Designing a nanobody against a Microscilla Tobe domain protein

The site on this Tobe domain protein from Microscilla poses a problem of mixed chemistry. Its strands and loops put aliphatic side chains beside glutamines, acidic residues and exposed backbone, so a binder has to cover nonpolar surface while satisfying the polar groups it takes away from water.

Target sequence: MNQLTGNITSINSQAHLSLVQVLVAQHTLQVLLIDTPQTAEYLQTGQNIELLFKETEVLLALAPLSGNISVPNQLPCTVQAIVEDTLLSKVSLDFAGYRITSVVTTPALQQMQLALGQQVVAMVKANEIMLAS

Starting nanobody (VHH): QVQLQESGGGLVQPGGSLRLSCAASGRSISSYPMSWFRQAPGKEREFVAVARAGGGEAFYADSVQGRFTVSRDDAKNTVYLQMNSLKPEDTAVYYCAIQILTPGREYTNYWGQGTQVTVSA

Predicted structure:
Amino acid sequence: MNQLTGNITSINSQAHLSLVQVLVAQHTLQVLLIDTPQTAEYLQTGQNIELLFKETEVLLALAPLSGNISVPNQLPCTVQAIVEDTLLSKVSLDFAGYRITSVVTTPALQQMQLALGQQVVAMVKANEIMLAS
Amino acid sequence: QVQLQESGGGLVQPGGSLRLSCAASGRSISSYPMSWFRQAPGKEREFVAVARAGGGEAFYADSVQGRFTVSRDDAKNTVYLQMNSLKPEDTAVYYCAIQILTPGREYTNYWGQGTQVTVSA
């Protein structure tokens, strides 16, 4: 489970959904929740919050794809470590001093031929991020 | 047991060019990513470029994109870095690396001894 710490800067709600902007270091992440300020006390602008997301939900790309892909969270990272196993492989990344792990299929990793120290873009969908206080 | 030897470094004026070579021995490079890194005084090594195996596209750090070109000659067991439009910020020791892939363990780089590139008026 990946964990980042940030500050809620914006909340837009409709029915049972909220689209939340969270500032982490100098990057704004989008989080889509089935919660509202009326149903969750933590959901307030200015609130310090933890962002949690699964390692298997982190996609990797070799170039920024802003505007060309519907994933809003595009995090510039540096490859720190790679552990290749039979079916699944782990890529450890540095994002603004945070450690993020991406779990990918081993054939997909092999196709990328990532280098240690290489700059990559980690992506995670807004609905795959959870907030915790 | 792979041995990597860089060469081609030197002193060059801003706007100039250099071509670095990295000769490998003791292991074929043909199935491994081959990378260039650099280390300026007082800084950590930073990624410069990777030449992927099997004719894959090369990838570059943003700071050198469009100015540097990495290539490989697997038959000669050698990788190259063509550095054009050099800037004082490119001054560093340049290292070649082969990325050793061991199933179930962390990937590791095996490093050459480095070659000095100095860009100054």

All structures and binding effects here are model predictions, and experiments might show something different. Numbering is sequential along each chain, with no antibody scheme applied. Every substitution is in the nanobody, and each mutant is compared with the working design, meaning the best one so far.

The first mutant is F59L, in CDR2, where the phenylalanine rests against target Leu62. Predicted binding is weaker. Leu59 still reaches Leu62, so the contacts do not explain the loss, though a branched side chain may fit this spot less well.

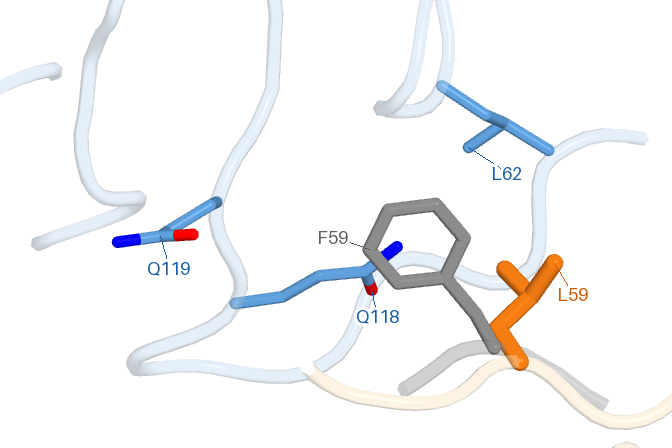
F59L near target Leu62, Gln118 and Gln119, with the old side chain in gray, the new one in orange and target residues in blue. Throughout, dashed lines are the polar contacts of just the one model drawn; the text goes by what most predictions agree on, which may be fewer bonds.

Next, R52I is paired with F59L. Arg52, also in CDR2, lies against target Gln113, and Phe59 against Leu62. Predicted affinity falls sharply. The nanobody can no longer be placed reliably on the target, and the larger loss than with F59L alone suggests that R52I adds damage.

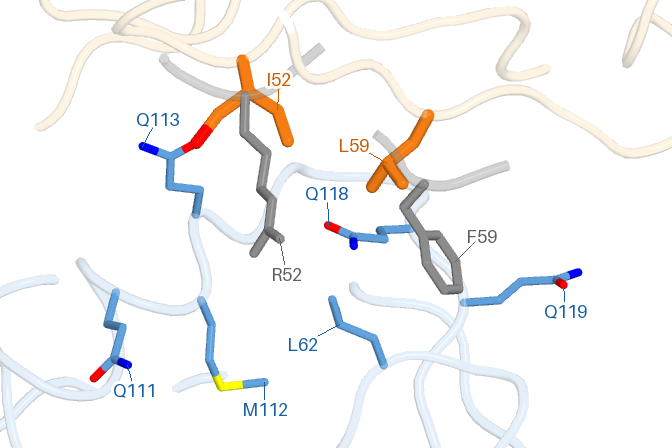
R52I and F59L with target Leu62, Met112, Gln113 and Gln118.

S35M and A53D come together. Ser35 in CDR1 only grazes target Ala115, while Ala53 in CDR2 hydrogen bonds through its backbone to target Gln113. This mutant ranks worse. Its pose is uncertain, and either the bulk of methionine or the charge of aspartate could be responsible.

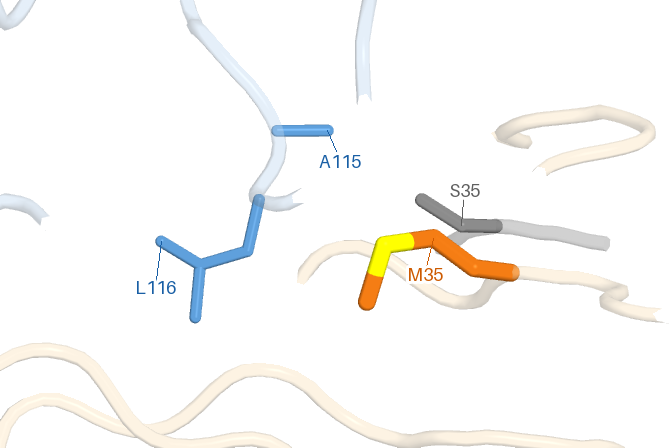
S35M beside target Ala115 and Leu116.

E106G removes a CDR3 side chain that leans on target Val83. Computed binding goes down steeply, and no dependable pose emerges. The glutamate's methylene groups probably help cover the valine, and glycine may also loosen the loop where it runs along the target strand.

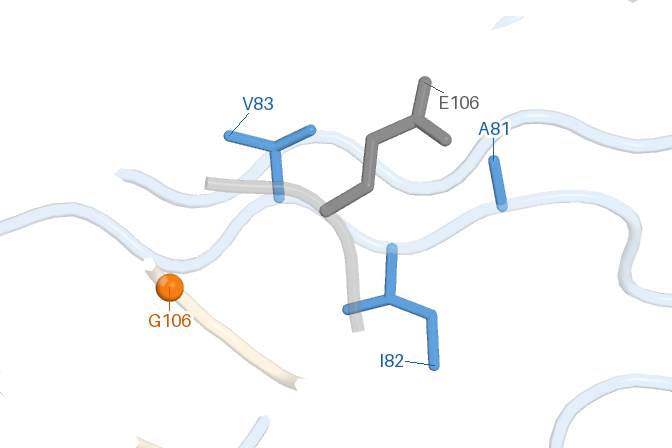
E106G laid onto the earlier design's pose, with target Ala81, Ile82 and Val83.

R52I now appears alone, replacing the arginine that lies against target Gln113. Predicted binding is far weaker, with no settled pose, so this substitution is damaging even without F59L. A short, branched hydrocarbon likely cannot supply the reach and hydrogen bonding that arginine offers this polar patch.

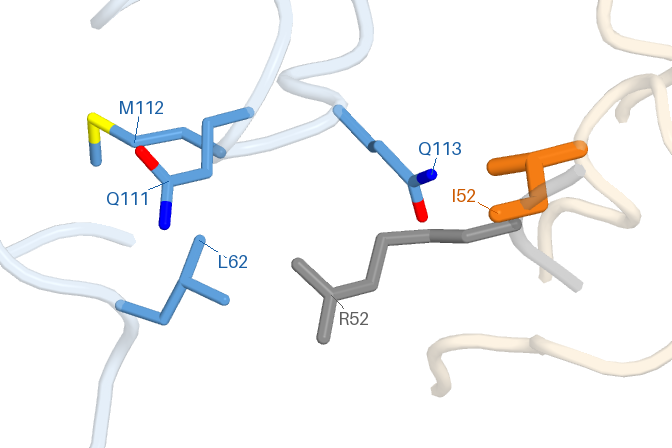
R52I with target Leu62, Gln111, Met112 and Gln113.

S35K puts lysine in place of the serine that brushes target Ala115. It is predicted to be strongly deleterious, and the binding geometry becomes uncertain. Both mutants with a long side chain here lose ground, which suggests limited room, and burying a charge would add a further cost.

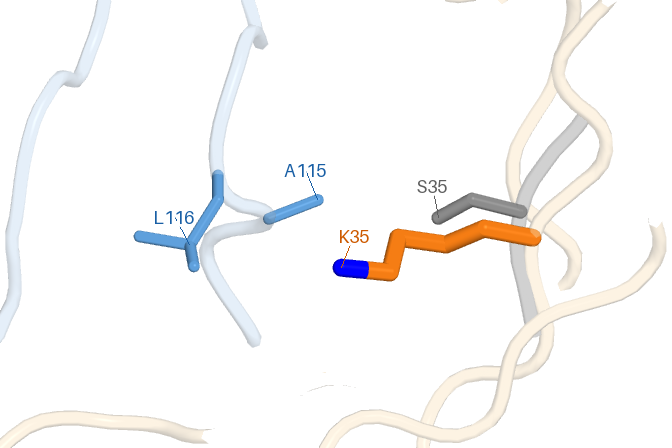
S35K beside target Ala115 and Leu116.

A53R enlarges the alanine whose backbone bonds to target Gln113. Predicted affinity falls. Arg53 keeps that bond and adds packing against Gln113, so the contacts alone give no reason for the drop. Placing another positive charge next to the nanobody's Arg52 may be unfavorable.

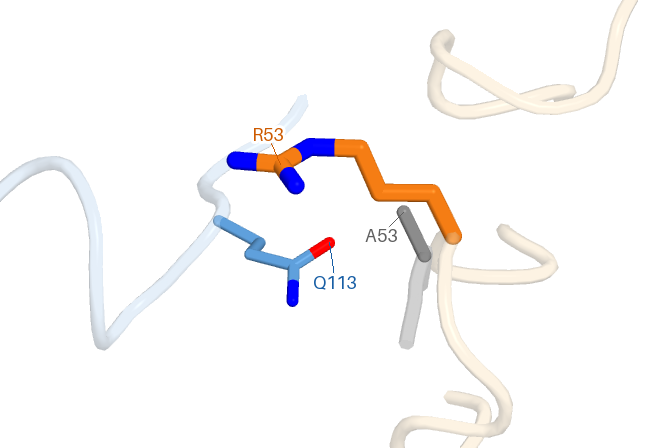
A53R next to target Gln113.

Y107F and N109G both alter CDR3. Tyr107 pairs backbone to backbone with target Ile82, contacts Ile82, Glu84 and Leu116, and hydrogen bonds to Glu84, while Asn109 just skims Leu116. The pair ranks worse and gives no trustworthy pose. Losing the tyrosine hydroxyl as a partner for Glu84 is a plausible cause, but it cannot be separated from the flexibility that glycine adds.

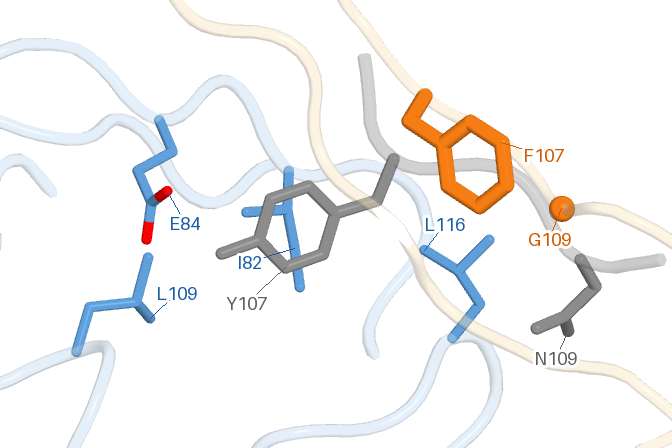
Y107F and N109G with target Ile82, Glu84, Leu109 and Leu116.

P33L changes a CDR1 proline that makes only glancing contact with target Gln113. Predicted affinity rises sharply, and this becomes the working design. Leu33 sits against both Gln113 and Ala115. Its longer nonpolar side chain probably fills space that proline leaves open, covering the alanine methyl and the aliphatic part of the glutamine.

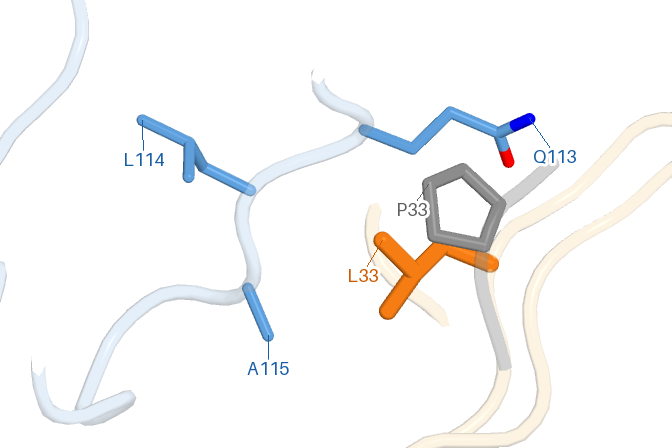
P33L with target Gln113, Leu114 and Ala115.

G56A adds a methyl group at a CDR2 position with no consistent target contact. Computed binding goes up, so Ala56 is carried forward with Leu33. The alanine only brushes target Gln113, and the larger changes are in CDR3. The backbone bond to target Glu84 passes from Gly104 to Arg105, which also gains a salt bridge to target Asp85, and Gln99 takes over from Tyr107 in packing against target Leu116. The benefit may be indirect, with a stiffer CDR2 adjusting how the nanobody sits.

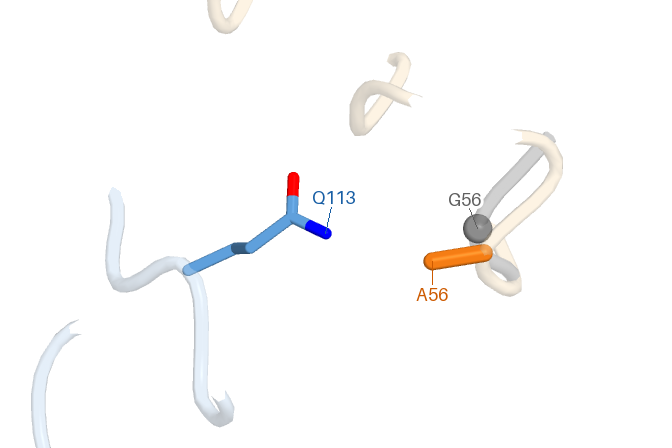
G56A near target Gln113.

L33P restores proline where leucine covers target Gln113 and Ala115. Predicted binding is much weaker. Pro33 hardly reaches Gln113, Gln99 loses its packing against target Leu116, and Leu101 loses its packing against target Glu84. The backbone bond to Glu84 also returns from Arg105 to Gly104, so the leucine appears to support the seating of CDR3.

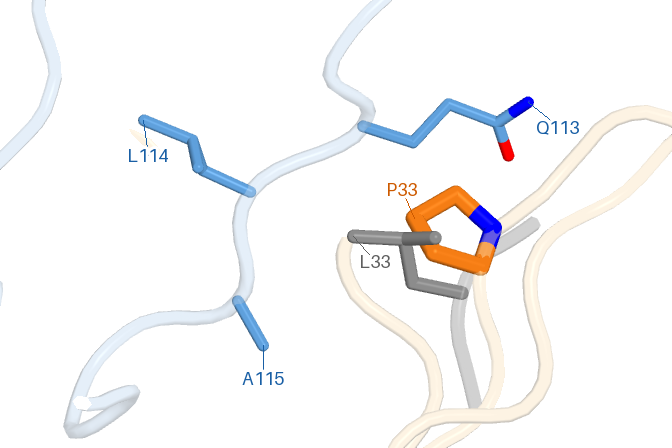
L33P with target Gln113, Leu114 and Ala115.

L33S is combined with R105K. Leu33 contacts target Gln113 and Ala115, while Arg105 lies along target Glu84 and Asp85, making its backbone bond and salt bridge. The mutant ranks far worse. Ser33 merely grazes Gln113, Lys105 only skims target Ile82 through Glu84, and CDR3 shifts much as it does with L33P. Losing leucine could account for much of this, so the cost of lysine itself is unknown.

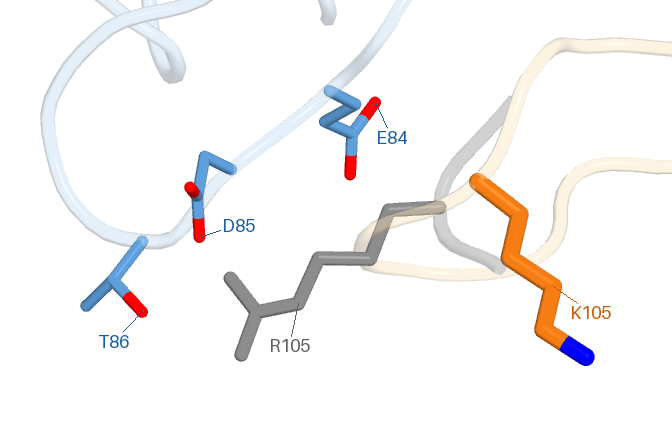
R105K with target Glu84, Asp85 and Thr86.

R52S comes with F59L. In the working design, Arg52 hydrogen bonds to the backbone of target Met112 as well as touching Gln113, and Phe59 still meets Leu62. Computed binding goes down a long way, leaving the pose unresolved. Serine is presumably too short to do the arginine's job, consistent with R52I, although F59L may contribute.

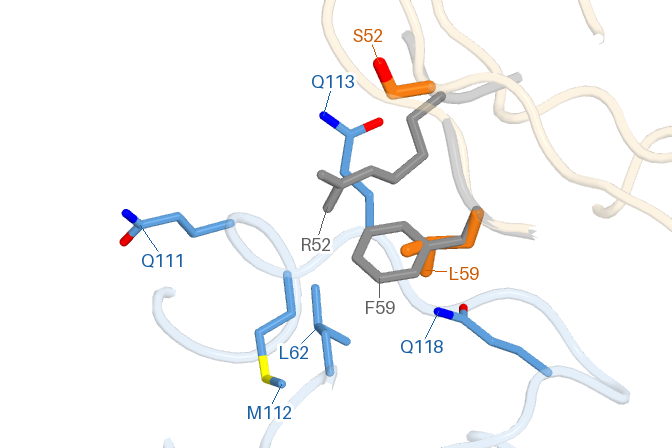
R52S and F59L laid onto the earlier design's pose, with target Leu62, Met112, Gln113 and Gln118.

L33G removes the side chain that lies across target Gln113 and Ala115. Predicted affinity falls greatly. Gly33 holds no steady contact and Gln99 again loses its packing against target Leu116, which a new contact between Phe59 and target Gln118 does not offset. Taken with proline and serine, this points to a need for nonpolar bulk at position 33.

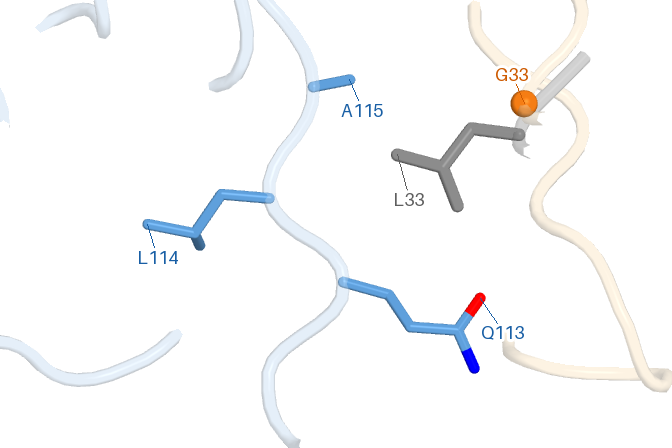
L33G with target Gln113, Leu114 and Ala115.

A53Y and T108K are made together. Ala53 has its backbone bond to target Gln113, and Thr108 in CDR3 lightly touches target Leu116. Predicted binding is stronger, and both substitutions join the working design. Tyr53 retains the bond and also rests against Gln113, while Lys108 stays marginal. An uncharged ring may suit the flat glutamine amide better than arginine does, but neither substitution is tested alone, so the gain belongs to the pair.

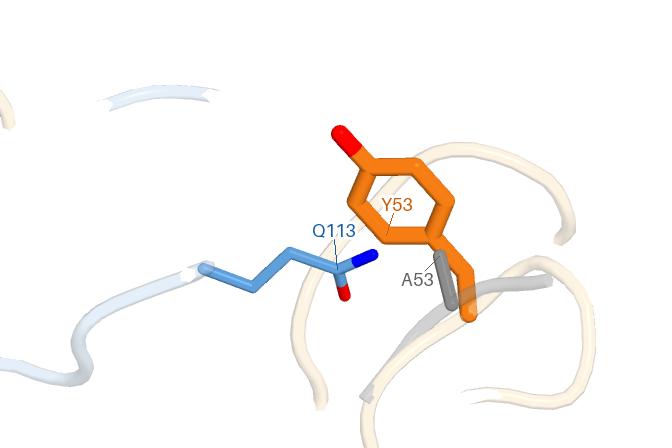
A53Y next to target Gln113.

F59Y adds a hydroxyl to the ring that contacts target Leu62. It is predicted to be neutral, and the working design keeps phenylalanine. Tyr59 lies against target Gln118 instead, apparently trading one contact for another of similar value.

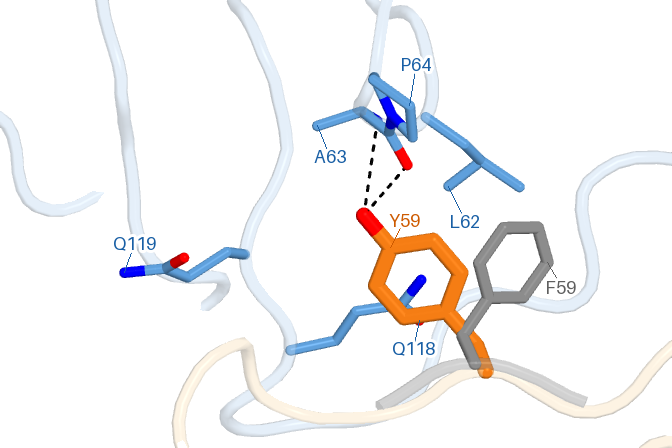
F59Y with target Leu62, Ala63, Pro64, Gln118 and Gln119.

F59K replaces the same ring beside target Leu62 with a flexible, charged chain. It ranks about the same and is not carried forward. Lys59 still contacts Leu62, probably through its methylene groups. An aromatic ring therefore seems dispensable here, and the earlier loss with leucine may reflect its shape or the different background.

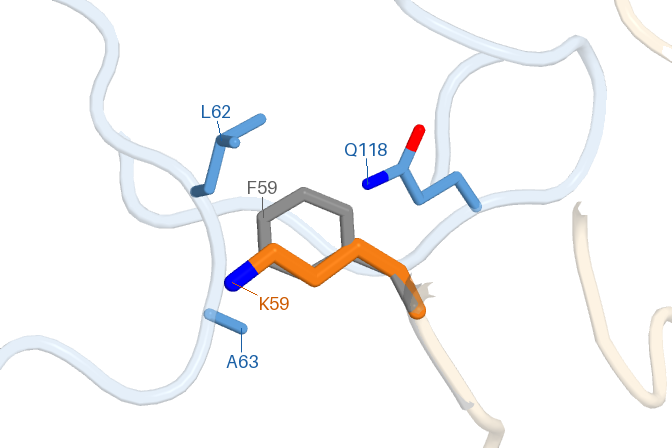
F59K with target Leu62, Ala63 and Gln118.

The best design overall carries P33L, A53Y, G56A and T108K. It ranks far better than the starting nanobody, and its interface is predicted with confidence.

Final sequence: QVQLQESGGGLVQPGGSLRLSCAASGRSISSYLMSWFRQAPGKEREFVAVARYGGAEAFYADSVQGRFTVSRDDAKNTVYLQMNSLKPEDTAVYYCAIQILTPGREYKNYWGQGTQVTVSA

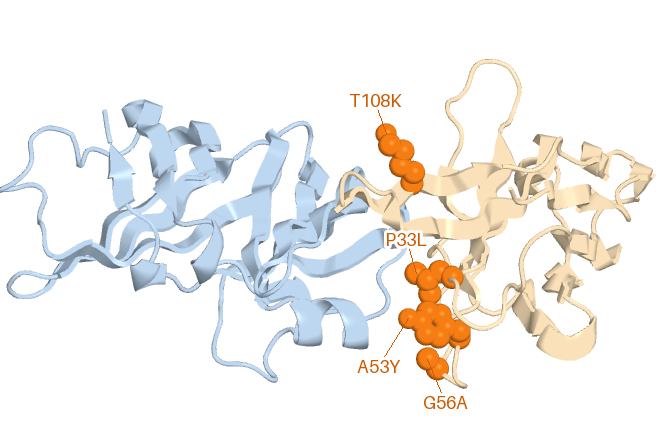
The final complex, with the target in pale blue, the nanobody in pale orange and side chains that differ from the start as orange spheres.

The predictions favor a binder that covers the target loop around Gln113 and Ala115 while pairing with the strand from Ile82 to Glu84. On the loop side, they favor leucine's nonpolar bulk at nanobody position 33 and a long hydrogen bond donor, arginine, at 52. Gln99 bonds to the backbone of target Leu114 and Leu116, with Val50 and framework Phe47 packing nearby, though these positions are never varied. Alanine is preferred to glycine at 56, and Tyr53 and Lys108 are favored as a pair.

Along the strand, the favored CDR3 makes backbone bonds through Arg105 and Tyr107, whose side chains offer a positive charge to target Asp85 and a hydroxyl to target Glu84. Glu106 covers target Val83, and Leu101 rests against Glu84. Position 59 is more permissive, accepting phenylalanine, tyrosine or lysine, although leucine ranks worse in the starting design. The predictions argue against small residues at 33, shorter replacements for Arg52, glycine at 106, lysine at 35 and arginine at 53. With less certainty, since they appear only in pairs, they also disfavor methionine at 35, aspartate at 53, phenylalanine at 107 and glycine at 109.